Changes to a minibinder for a Microviridae DNA binding protein

The target is a DNA binding protein from unclassified Microviridae, or possibly one domain of it: MNNVICAIYDEKTQVYFGVHESPTIGHAIRQFGDHVKNPNSPLNRHPGDYKLYRIGSMDPTSGLIKQELTPVYLSTALDFLQPITLTPVTTTDEILKSSVEKNVSNTNSRIVNKK

The starting binder: SPKEIKISKKDLKEIEKLIKKKFGIKKVKVELLDGEKIGDEIVIPADVKELSFRIKGPDLKDVDPEDIAKIIAKVIKKSLKGFNVDEFFMIIAN

A model of the two together, with the target as the first chain:
Amino acid sequence: MNNVICAIYDEKTQVYFGVHESPTIGHAIRQFGDHVKNPNSPLNRHPGDYKLYRIGSMDPTSGLIKQELTPVYLSTALDFLQPITLTPVTTTDEILKSSVEKNVSNTNSRIVNKK
Amino acid sequence: SPKEIKISKKDLKEIEKLIKKKFGIKKVKVELLDGEKIGDEIVIPADVKELSFRIKGPDLKDVDPEDIAKIIAKVIKKSLKGFNVDEFFMIIAN
């Protein structure tokens, strides 16, 4: 499983900075949001200037890096200074496996049907 | 050799439509943050366990994120069959 490589784009200076690796995009976004909510951070003072991008990936076994052809927008710092929900929602294979295994039975579950 | 997960831009538009309809919301934008756009599809590595979405629209603050996740799962269920995705991460914004 490849880790994501992210960077913050400063729209005023037009440069990327703060390159970092995260195990998931969700983790990267949460860390970005934590920095934005820090009142001592320039991301808090000038949130309209900063956006988080995915710029590549890394295979943690080999250390090989694959660069994105074009940086992929993930989030704006403004997302964290408004009403916003950051939610990990656990999917279960049970409904997908149920659909494959339970062609002969039916289930009503409040568990989210994912995958 | 492993296949890749493919989710179409049409699937994302269907998710938007269903969210708008279920919650009576006029404008919803859904973006998949994983993968690479190739034509009208987004191609995601087969070993990904979490898919990350950005969902933007007015009045989403009172919507249970699990209901949004159920809509997403319903639309892309066939595209995820046989892969390892077991979690959605969602950023829900105004």

All structures and outcomes here are computed predictions, not measurements.

Step 1 changes the binder with P65→Y and F89→Y. Modelled against the target, this variant loses affinity. Helix residue P65 rests on target T87, and strand residue F89 on target G26, I29 and L86. With both tyrosines, no reliable pose emerges. A hydroxyl may suit that greasy patch poorly, but the two effects cannot be separated. The starting design remains the template, the best so far.

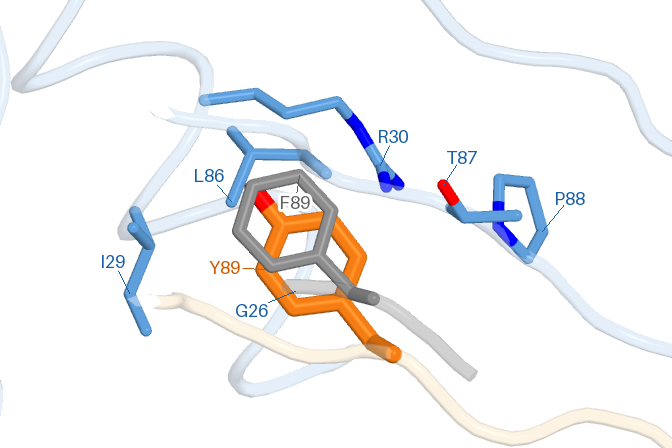
F89→Y near target G26, I29 and L86, with the old side chain gray, the new one orange and target residues blue. Throughout, dashed lines are the polar contacts of just the one model drawn; the text goes by what most predictions agree on, which may be fewer bonds.

Step 2 tries A69→D and I92→T. The predicted association deteriorates sharply. A69 lies against target V89 and V112, while I92 packs on target T85 and pairs with its backbone. Both changes put polar groups into packing contacts, a plausible reason the variant has no dependable pose. Neither is kept.

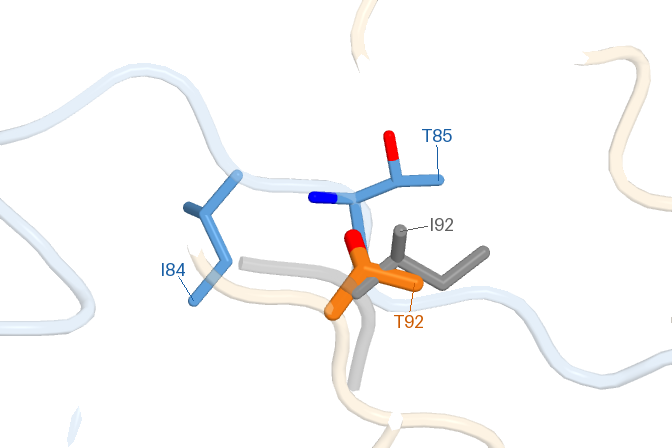
I92→T overlaid on the template's pose, beside target I84 and T85.

In step 3, the L33→W variant will presumably bind much more weakly than the template. Loop residue L33 sits against target I25 and L74, its backbone hydrogen-bonded to target R54. Tryptophan leaves the placement uncertain, perhaps because its broad ring fits that spot badly. Leucine stays.

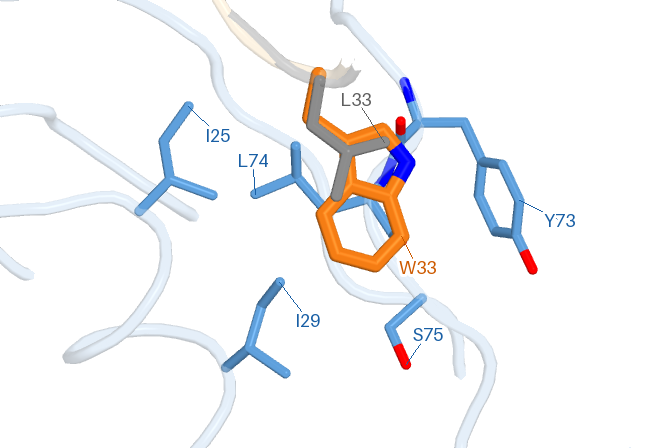
L33→W overlaid on the template's pose, near target I25 and L74.

Step 4, A93→M, brings a large predicted loss in affinity. A93, on the strand that pairs with the target, only grazes target D79, and methionine gives no trustworthy pose. So light a contact does not explain the loss, though room may be limited. The change is dropped.

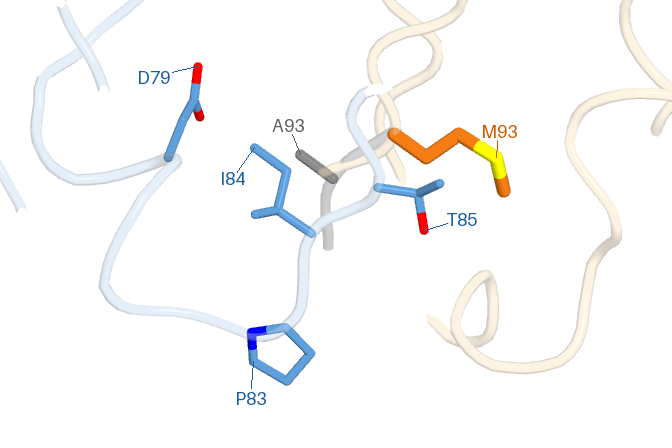
A93→M overlaid on the template's pose, near target D79, P83 and I84.

With A73→E in step 5, the modelled association seems to hold. This helix position trades packing on target K114 for target T91 as the pose shifts, and binder K70 reaches target L96. The exchange appears even, and the template stands.

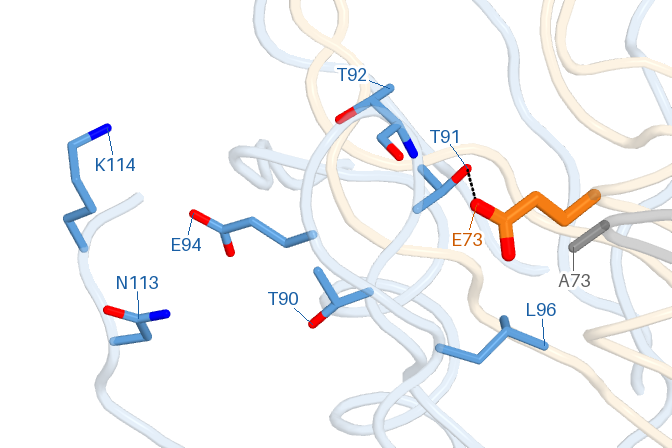
A73→E near target T91, L96 and K114.

Step 6 makes F89→L, which is expected to bind more weakly than the template. The packing on target G26, I29 and L86 gives way to an unresolved pose. Leucine is also nonpolar, so the size or shape of phenylalanine probably matters here. F89 is retained.

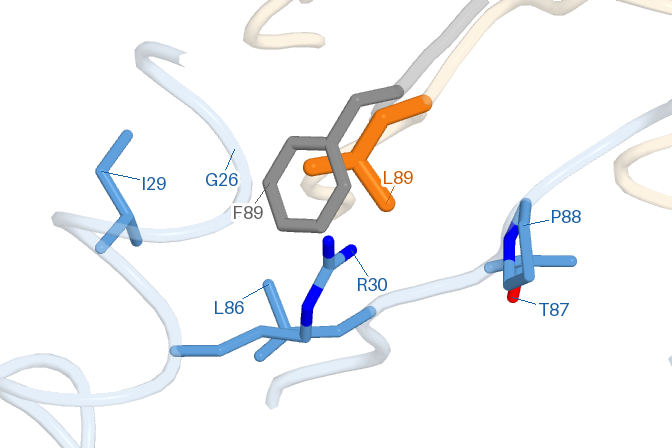
F89→L near target G26, I29 and L86.

Step 7 combines E36→G and E66→R, with essentially no change in computed affinity. Strand position 36 goes from brushing target L69 to brushing target R54. Helix position 66 loses its faint contact with target R110 and V112. The pose moves and binder F89 picks up target T87. Both positions look peripheral, and neither change is adopted.

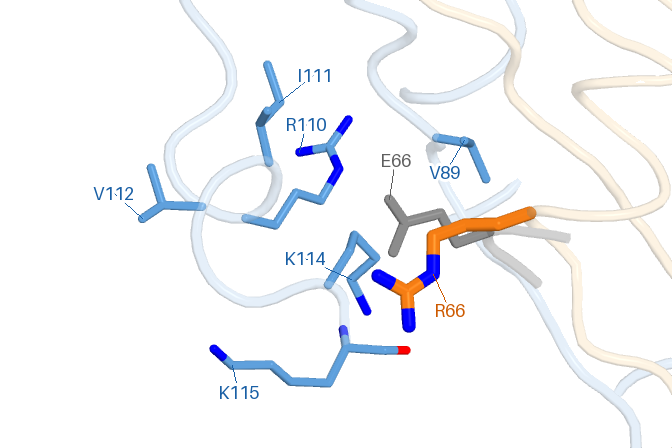
E66→R with target R110, V112 and K114.

With P65→S in step 8, the predicted association holds. Packing on target T87 becomes a hydrogen bond to it in a shifted pose. A small polar residue seems an adequate substitute, but the template keeps proline.

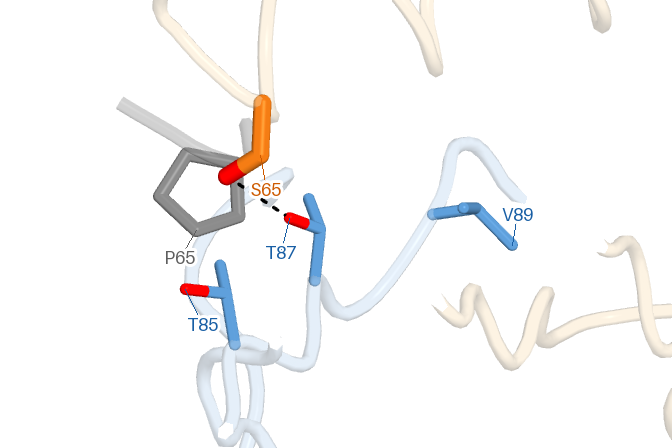
P65→S beside target T87.

Step 9 pairs D86→N with M90→L, and binding is expected to be on par with the template. Both strand positions keep their backbone pairing, with target T91 and T87 respectively, and L90 adds packing on target V89. In the shifted pose, binder F89 gains target T87 and P88. However, binder D47 leaves target M1, and binder R54 swaps its salt bridge with target D79 for a hydrogen bond to the backbone of target L74. Gains and losses seem to cancel, and the template stays.

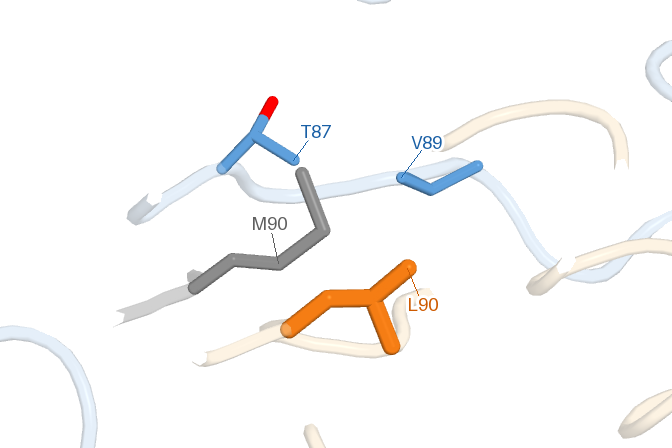
M90→L beside target T87 and V89.

Step 10, L33→F, lowers the modelled affinity. Leucine's contacts with target I25 and L74 are replaced by no clear binding mode. As with tryptophan, a flat ring may be the wrong shape, and it is set aside.

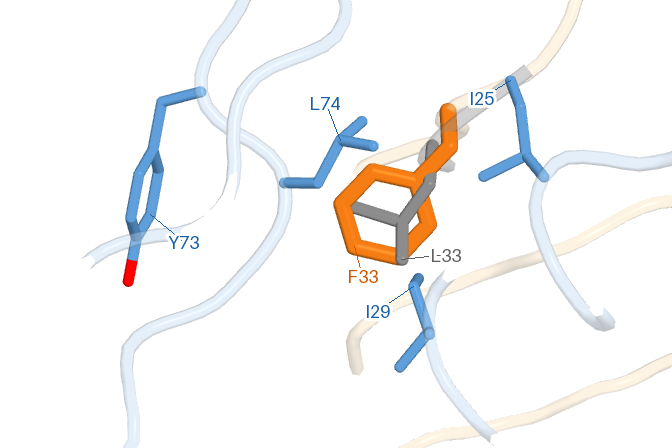
L33→F near target I25 and L74.

With L33→M in step 11, the predicted association deteriorates greatly, and again the binder cannot be placed reliably. Methionine is nonpolar and close to leucine in size, so bulk alone cannot explain this position. The fit against target I25 and L74 probably depends on leucine's branched shape, which is kept.

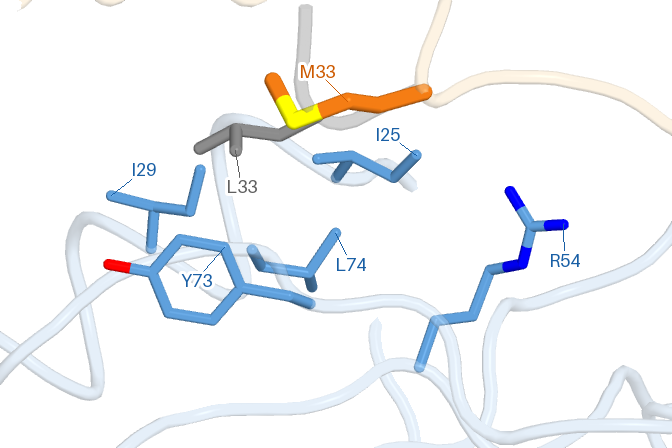
L33→M near target I25, R54 and L74.

Step 12 introduces D86→Q and I91→V, which will presumably bind about as well as the template. Position 86 gives up its backbone bonds to target T91 and just skims target T92. The shorter V91 keeps target I29 and L86 but loses I84, while binder K61 meets target P83 as the pose shifts. These contacts do not show why the losses cost so little. Neither change goes forward.

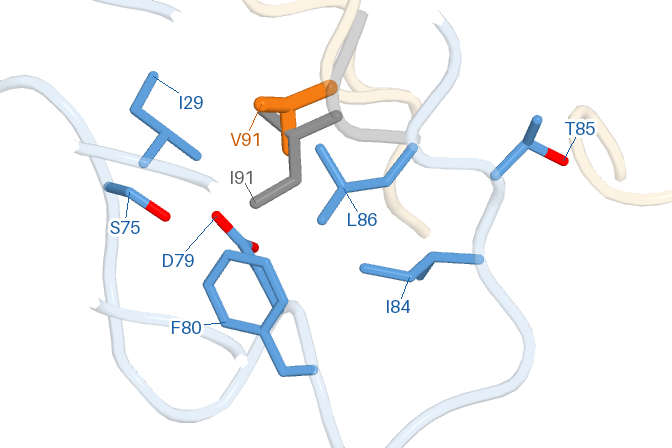
I91→V near target I29, I84 and L86.

Step 13 tries V85→I and E87→L, for a predicted gain in affinity. Loop position 85 stays marginal, now near target T91 and T92. Position 87 exchanges a backbone hydrogen bond to target T91 for backbone pairing with target V89 and packing on target T92. Binder F88 takes over target G26 and I29 from F89, and binder R54 hydrogen-bonds to target Y73. The strand appears to have slipped by one residue, turning its other face toward the target's nonpolar patch. Leucine may suit this arrangement better than a charged glutamate, though neither change is tested alone. Both enter the template.

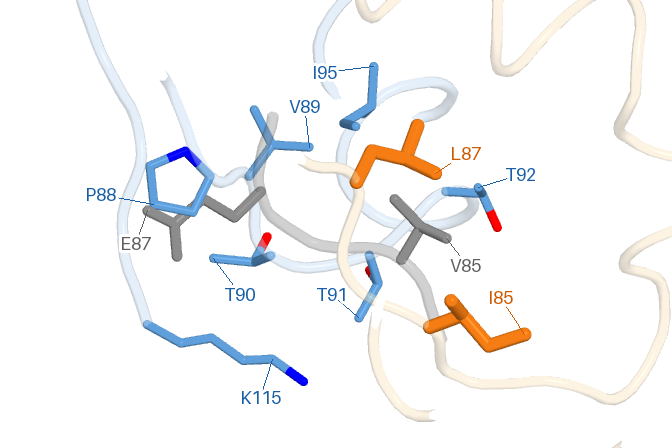
V85→I and E87→L along target V89, T91 and T92.

With M90→K in step 14, the modelled association deteriorates severely. In the new template, M90 nestles among target I29, S75, F80, I84 and L86. Lysine yields no credible pose, likely because burying a charge in this mostly nonpolar pocket is costly. Methionine remains.

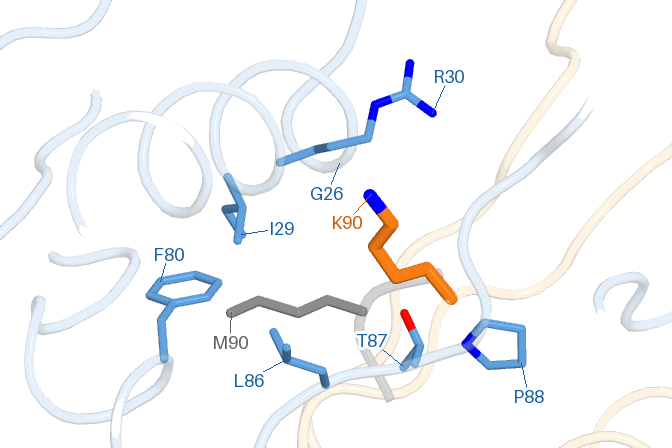
M90→K near target I29, F80 and L86.

In step 15, D34→N is expected to bind more strongly than the template. Either side chain makes only glancing contact with target I25 and R54, so local contacts do not explain the gain. The additions are elsewhere: binder A69 packs on target I95, and binder N84 hydrogen-bonds to target T91 and the backbone of target T92. N34 joins the template.

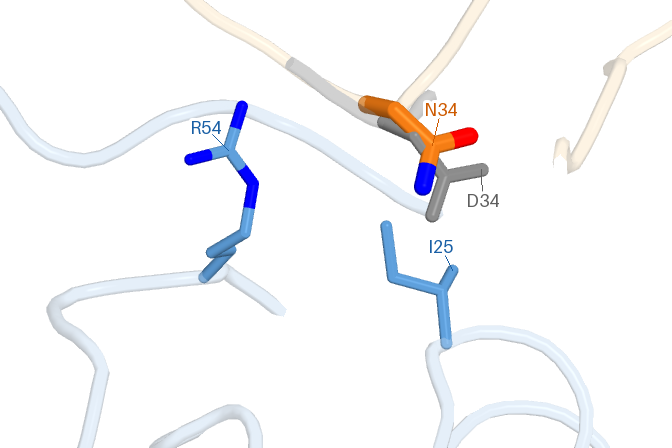
D34→N beside target I25 and R54.

Step 16, D86→P, raises the computed affinity. Aspartate packs on target V89, and proline covers both V89 and T91. Binder F88 also reaches target V89, F89 makes a backbone hydrogen bond to target T87, and K49 meets target T24, while K70 leaves target S99. Proline's rigid, nonpolar ring may steady the start of the strand. The change is kept.

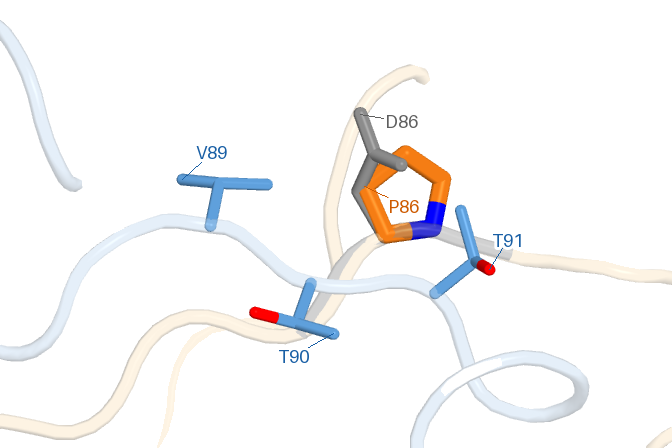
D86→P beside target V89 and T91.

The best design carries D34→N, V85→I, D86→P and E87→L. It has a confidently modelled interface and is predicted to bind far better than the start: SPKEIKISKKDLKEIEKLIKKKFGIKKVKVELLNGEKIGDEIVIPADVKELSFRIKGPDLKDVDPEDIAKIIAKVIKKSLKGFNIPLFFMIIAN

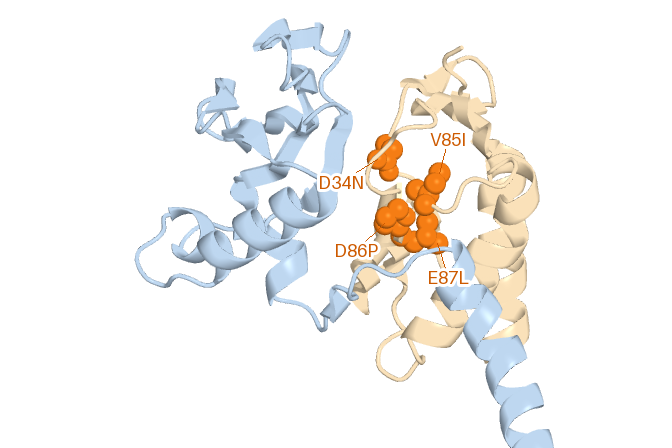
The final complex, with the target pale blue, the binder pale orange and the changed side chains as orange spheres.

The predictions favor a binder strand that pairs with the target's backbone from P83 to T92 and presents nonpolar side chains. Binder F88 and M90 cover the patch around target I29 and L86, P86 lies on target V89 and T91, and L87 meets target T92 and I95. Small A69 and A73 bring the helix against target I95. Leucine is preferred at binder 33, against target I25 and L74, and neutral asparagine at 34. Polar partners line the edges: binder N84 with target T91 and T92, binder E50 with target T24, and binder R54 with target Y73 and D79.

The models disfavor a charge at binder 90 and aromatic rings or methionine at 33. In the original strand alignment, they also disfavor leucine at 89, methionine at 93, and the pairs Y65 with Y89 and D69 with T92.